# Minibinder design against a Deinococcus uracil-DNA glycosylase superfamily protein

The target is a Deinococcus protein of the uracil-DNA glycosylase superfamily, possibly a single domain of it. The site consists of loops and neighboring helices, with several arginines, exposed backbone and hydrophobic side chains.

Target sequence: MLQDLVAEGVQVLFVGFNPSPRSVQQGHHYAGRGNQFWRLLAASGLTPRLLRPEEDHLLPRWNLGSTNLVARPTVSAAELSRSELRAGVPHLRRLVARYQVPLVAYTGKGVYLAATGKQQAHWGAQEDSLIGGVTDFVLPSPSGLARLPFAEKLGYYRALAELAQQPG

Starting 79-residue minibinder: MIYLITYDGEPLVEAKDKKTIEAYKKVYEKPLDESLINIIEIYPEGKLIFEDENGKVLEVPLSEIFSKEEIKELKEELR

The two are predicted to dock like this:
Amino acid sequence: MLQDLVAEGVQVLFVGFNPSPRSVQQGHHYAGRGNQFWRLLAASGLTPRLLRPEEDHLLPRWNLGSTNLVARPTVSAAELSRSELRAGVPHLRRLVARYQVPLVAYTGKGVYLAATGKQQAHWGAQEDSLIGGVTDFVLPSPSGLARLPFAEKLGYYRALAELAQQPG
Amino acid sequence: MIYLITYDGEPLVEAKDKKTIEAYKKVYEKPLDESLINIIEIYPEGKLIFEDENGKVLEVPLSEIFSKEEIKELKEELR
Repeated sequence: MLQDLVAEGVQVLFVGFNPSPRSVQQGHHYAGRGNQFWRLLAASGLTPRLLRPEEDHLLPRWNLGSTNLVARPTVSAAELSRSELRAGVPHLRRLVARYQVPLVAYTGKGVYLAATGKQQAHWGAQEDSLIGGVTDFVLPSPSGLARLPFAEKLGYYRALAELAQQPG
Repeated sequence: MIYLITYDGEPLVEAKDKKTIEAYKKVYEKPLDESLINIIEIYPEGKLIFEDENGKVLEVPLSEIFSKEEIKELKEELR
């Protein structure tokens, strides 16, 4: 139901677990209640202003894209198995290859761990790559219900913005 | 008020009493990465209480996370 937001020129592809039910109902990325994604993009400078979820189609204008490991919505994260999450990696590889995406930003440590099968990771840019030639960047979850305050999340979104501006 | 368990910020389960939510936590912490599990106390009067990743107890106004419209919705759902 929720369409991936990817176009030629995308520099940063954001990858989440799956869409919230509200995001699917509205047809827009990161539309869930209490989600700080759009505020974090604006405050970090990744977008030049605060976008509302219904403006998500504008992301490619700033060389940003958005996808999820799993396309179906769930009410509870417990409904997603490790194997279902891992099964989303081939799609991610196809998107990255098709659009020549240089940087994948996982919108949560849990997303990154599920995609890679790793047991641990640090925040920020990773030393290795899931997809050869592509930088992996681990962001704190944009959910306001995650364990980090907004200001700490913002530090990592700003680091992503700086990395995305570097010639590659 | 309500207790909510999240995983990496995503809702898992809610309960109105502490004993029930702690029983749920024991169930979920085995198959999931425990460091990403959070128990959040939600008070419709205007705050959230939870532990950050260092174990520090934080008290956060609802308005820091939710819009005015979302707070209105939460108050109706929890009444």

All structures and binding effects here are computed, and none is measured. Each variant mutates the best binder so far, the incumbent, and is compared with it.

## The binder's loops

The first variant combines Ser35→Val and Pro44→Gly. Ser35 only grazes target Arg147, and Pro44 has no lasting target contact. The pair is predicted to weaken binding sharply, and no reliable pose emerges. Both residues lie in loops, so altered backbone preferences may be responsible.

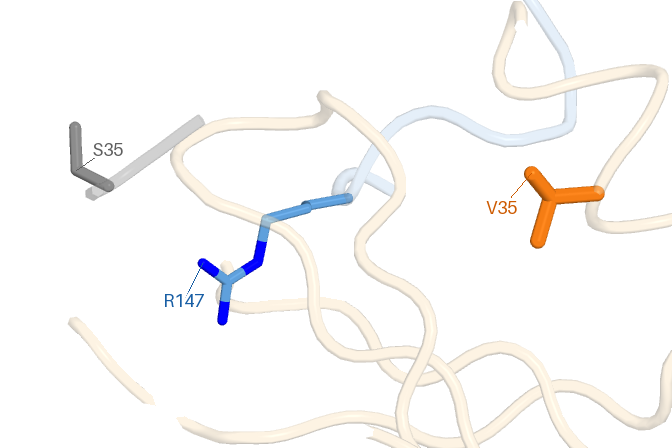
Ser35→Val near target Arg147, with the old side chain gray, the new one orange and the target blue. The close-ups each come from a single predicted structure, whose polar contacts are dashed; a bond that most other predictions lack is treated as absent in the text.

Ser35→Tyr comes with Glu64→Tyr, at a loop residue whose backbone hydrogen-bonds to target Arg39. This variant is predicted to bind far worse and cannot be placed with confidence. Ser35 changes in both variants so far, but never alone, so its role stays uncertain.

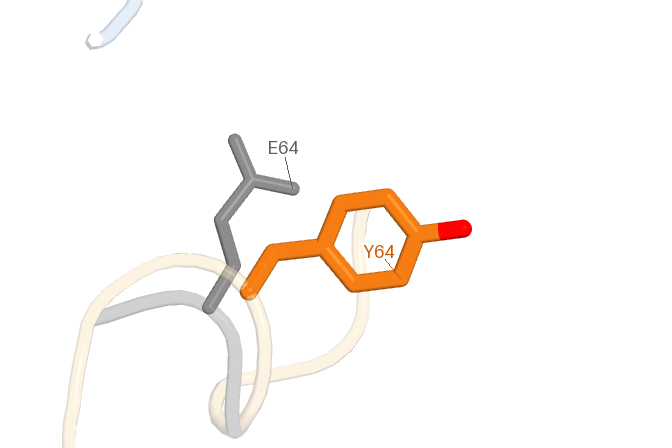
Glu64→Tyr, with no target residue near enough to draw.

## The first helix and the Asp8 loop

Pro31→Leu replaces a residue in the binder's first helix that makes no consistent target contact. Predicted binding is essentially unchanged, and the starting design stays. Leu31 rests against target Ser81 and forms a backbone hydrogen bond with Arg82, but hydrogen bonds to target Leu145 and Arg147 disappear elsewhere, perhaps canceling the gain.

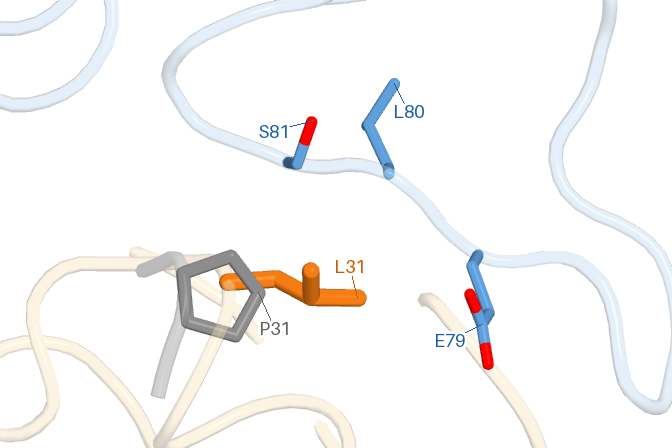
Pro31→Leu beside target Glu79, Leu80 and Ser81.

Asp8→Ala trims a loop residue that lies against target Gly108, hydrogen-bonds to the backbone of Lys109 and Gly110, and bonds to Ser141 through its own backbone. The mutation is predicted to weaken binding greatly, leaving no dependable pose. A carboxylate suits the backbone NH groups at the start of a helix, and alanine probably removes that anchor.

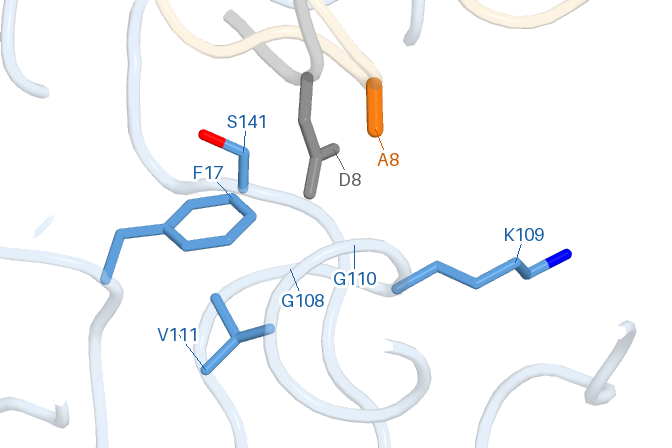
Asp8→Ala among target Phe17, Gly108, Lys109, Gly110, Val111 and Ser141.

Tyr28→Phe removes the hydroxyl from a first-helix ring that touches target Ala78. The variant is predicted to bind better and becomes the incumbent. The pose shifts, bringing Phe28 against target Thr74 and Leu80, where a nonpolar ring plausibly buries more easily. Binder Leu12 and Leu32 reach target Phe17, and Tyr7 gains a hydrogen bond to the target's Gly110 backbone, while Thr6 leaves target Leu145.

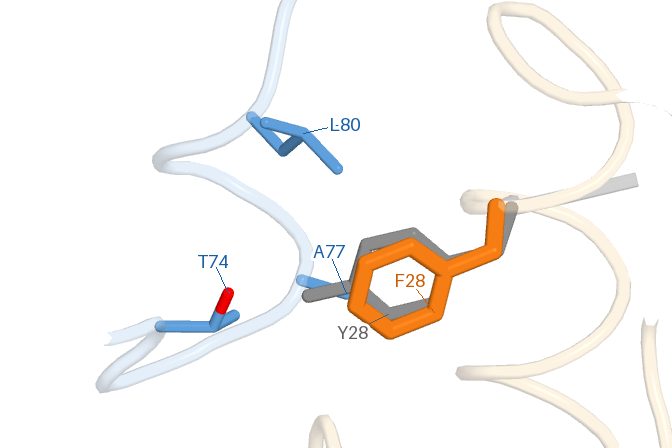
Tyr28→Phe with target Thr74, Ala77 and Leu80.

## The binder's strands

Phe50→Glu puts a charge in the fourth strand, where the ring lies against target Arg147. Much weaker binding is predicted. Glu50 hardly reaches the arginine, the pose moves, and binder Tyr7 loses its hold on target Phe17 and Gly110. The ring's broad surface seems to matter more here than an opposite charge.

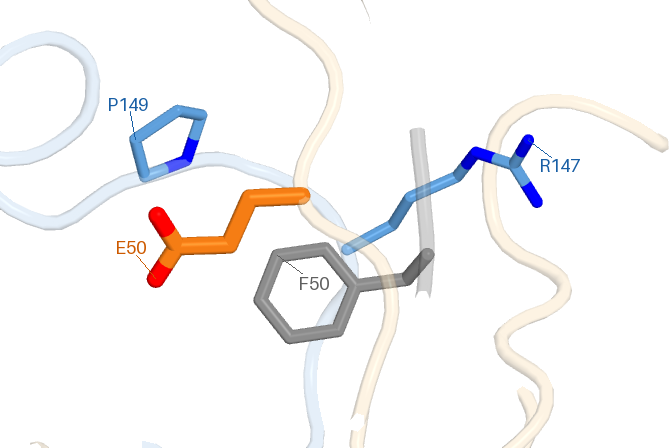
Phe50→Glu near target Arg147 and Pro149.

Tyr7→Pro alters a first-strand residue that nestles against target Phe17 and Gly110 and hydrogen-bonds to the latter's backbone. It is predicted to bind far worse, with no trustworthy pose. Proline lacks both ring aromaticity and a hydroxyl, and may also distort the strand leading into binder Asp8.

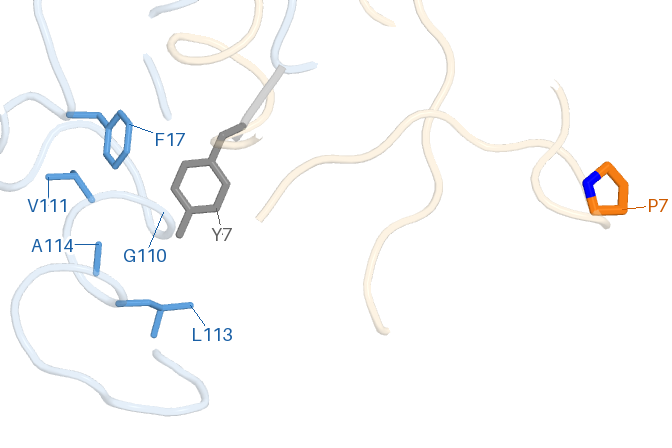
Tyr7→Pro facing target Phe17, Gly110, Val111, Leu113 and Ala114.

Leu4→Ile and Leu58→Arg change strand residues that just brush target Leu145 and Arg147, respectively. Together they are predicted to weaken binding severely. Neither replacement keeps a steady contact, and the shifted pose costs binder Tyr7 its hydrogen bond and Leu32 its contacts with target Phe17 and Leu85. Such faint original contacts explain little, though the binder's own packing may be disturbed.

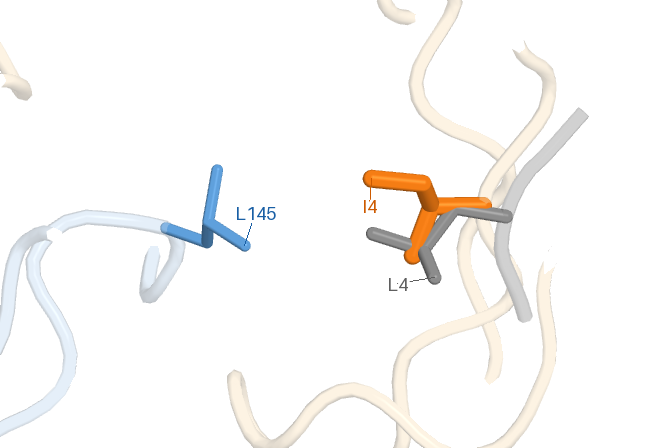
Leu4→Ile near target Leu145.

Phe50→Leu, at the ring against target Arg147, is paired with Glu73→Arg, which reverses a second-helix charge salt-bridged to target Arg22 and Arg33. The variant is predicted to bind much worse. In a different pose, Leu50 meets target Gly34 and Gly144, and Arg73 finds no stable partner. Losing the ring and introducing charge repulsion could each contribute.

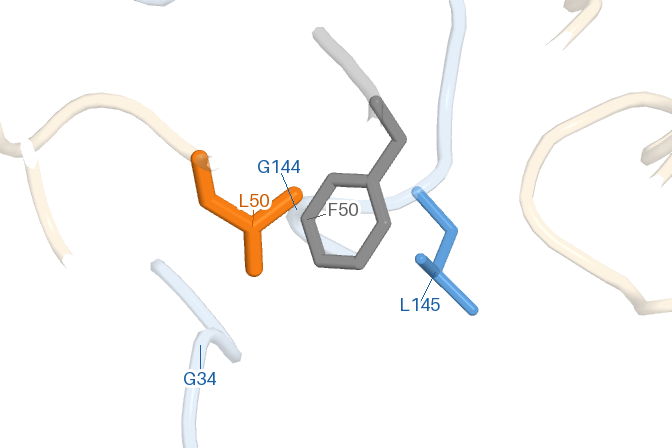
Phe50→Leu beside target Gly34, Gly144 and Leu145.

Asn38→Glu changes a third-strand residue with no persistent target contact in the incumbent. This mutation is predicted to strengthen binding and joins Phe28. Glu38 forms a salt bridge with target Arg147, probably helped by its added length and charge. Unlike Glu50, it offers the arginine an acid without sacrificing the ring.

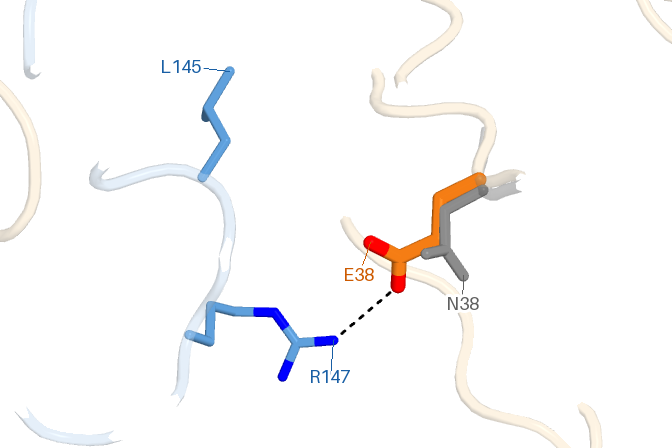
Asn38→Glu with target Leu145 and Arg147.

## The helices and the loops beside them

Pro31→Leu returns, accompanied by Val57→Pro. Pro31 now touches target Ser81 and Arg82, while Val57, in the fifth strand, has no regular target contact. The pair is predicted to bind better, and both mutations are carried forward. Leu31 keeps those contacts and adds target Leu80, while Pro57 stays off the interface. Leucine may extend the nonpolar patch around binder Phe28, but it made no difference alone in the starting design, so neither mutation can take sole credit.

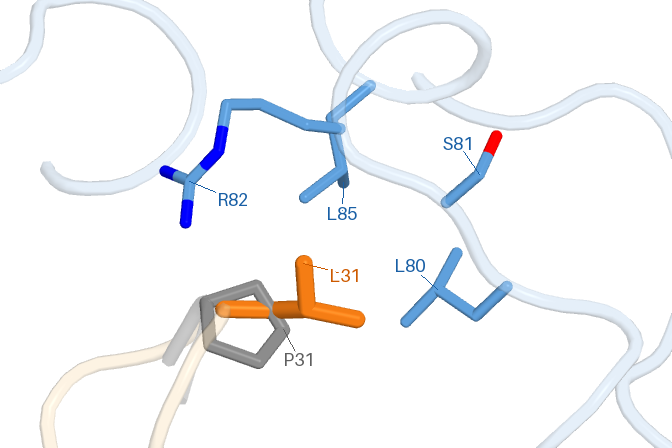
Pro31→Leu against target Leu80, Ser81, Arg82 and Leu85.

Asp8→Asn neutralizes the residue bonded to the target's Lys109 and Gly110 backbone. It comes with Lys30→Glu, at a first-helix position whose backbone bonds to target Arg82. The combination is predicted to weaken binding substantially. Glu30 preserves its bond, but Asn8 loses steady contact, and binder Tyr7 slides from target Phe17 and Gly110 to Leu113. Together with the alanine result, this suggests a need for the carboxylate, although Glu30 may contribute.

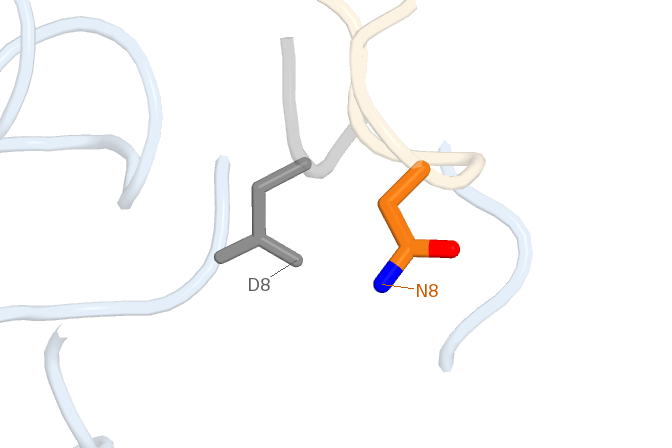
Asp8→Asn, with no target residue within drawing range.

Leu74→Ile modifies a second-helix residue lying along target Arg33. No appreciable change in binding is predicted, and the incumbent stands. Ile74 makes the same contact, so either aliphatic shape apparently serves.

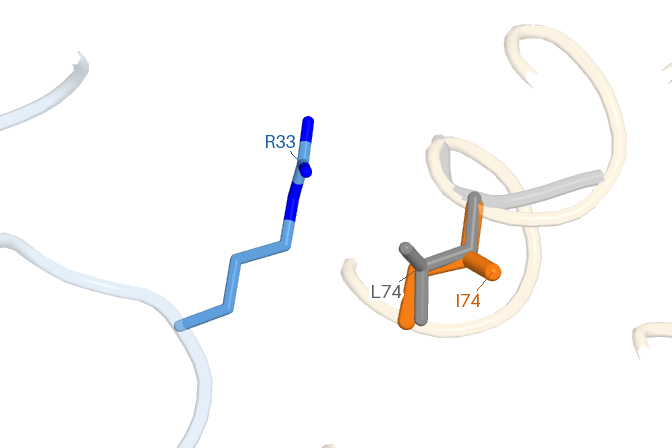
Leu74→Ile next to target Arg33.

Phe66→Glu and Leu74→Tyr replace two residues that flank target Arg33, with the loop residue Phe66 also covering Gly34. This variant is predicted to bind far worse. The binder docks differently: Glu66 hydrogen-bonds to target Ser20, Asn35 and nearby backbone, while Tyr74 loses steady contact. The new polar bonds apparently cannot replace the original nonpolar packing.

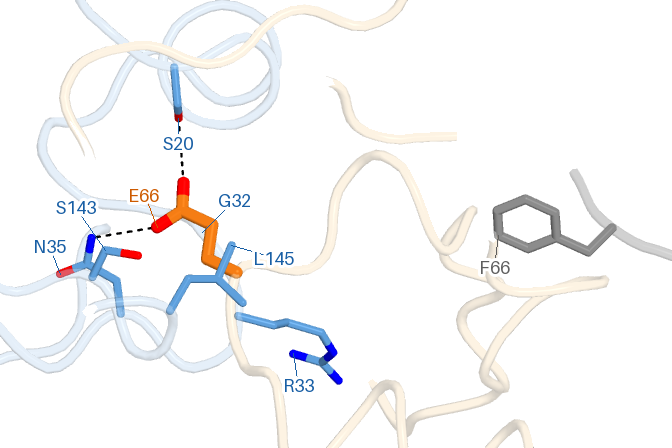
Phe66→Glu among target Ser20, Gly32, Arg33, Asn35, Ser143 and Leu145.

Gly9→Gln adds a side chain to a loop residue whose backbone bonds to target Ser143. Predicted binding stays about level, so the mutation is not kept. In a shifted pose, Gln9 lies against target Arg147 and bonds to its backbone. Binder Tyr7 trades target Phe17 and its Gly110 hydrogen bond for Leu113, and Asp8 loses its bond to target Lys109. New contacts, including binder Leu4 on target Leu145 and binder Glu10 on target Trp123, may compensate.

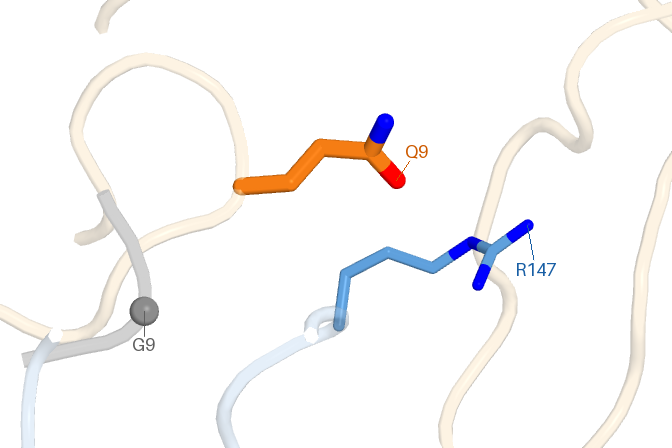
Gly9→Gln near target Arg147.

## The whole interface

The best design carries Tyr28→Phe, Pro31→Leu, Asn38→Glu and Val57→Pro. It has a confidently modelled interface and is predicted to bind far better than the start.

Final sequence: MIYLITYDGEPLVEAKDKKTIEAYKKVFEKLLDESLIEIIEIYPEGKLIFEDENGKPLEVPLSEIFSKEEIKELKEELR

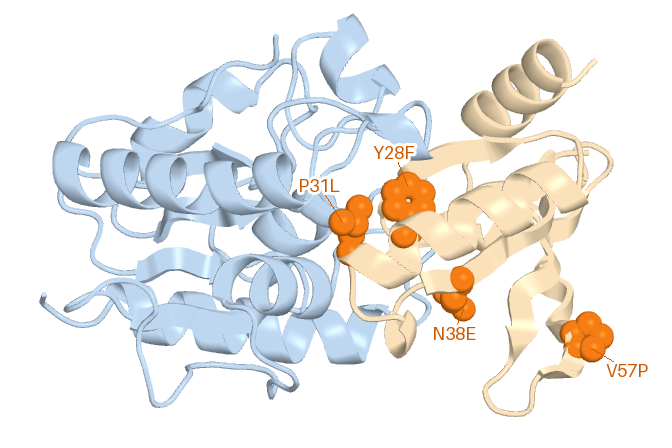
The final complex, with the target pale blue, the binder pale orange and the mutated side chains as orange spheres.

The predictions favor aspartate at binder position 8, facing the target's Lys109 and Gly110 backbone, with tyrosine at 7 beside target Phe17. They also favor a nonpolar face, with binder Phe28 and Leu31 around target Leu80, and binder Leu12 and Leu32 on target Phe17.

The target's arginines appear to want both packing and opposite charge. Arg147 suits an aromatic ring at binder position 50 and glutamate at 38, although that salt bridge is not among the final model's steady contacts. Arg33 is served by binder Phe66, leucine or isoleucine at 74, and Glu70, Glu73 and Glu77, the first two of which also pair with target Arg22.

On the binder, the predictions argue against proline at 7, losing the carboxylate at 8 and exchanging the ring at 50 for an acid. Paired mutations suggest, less firmly, avoiding an acid at 66, a positive charge at 73 and changes to Ser35.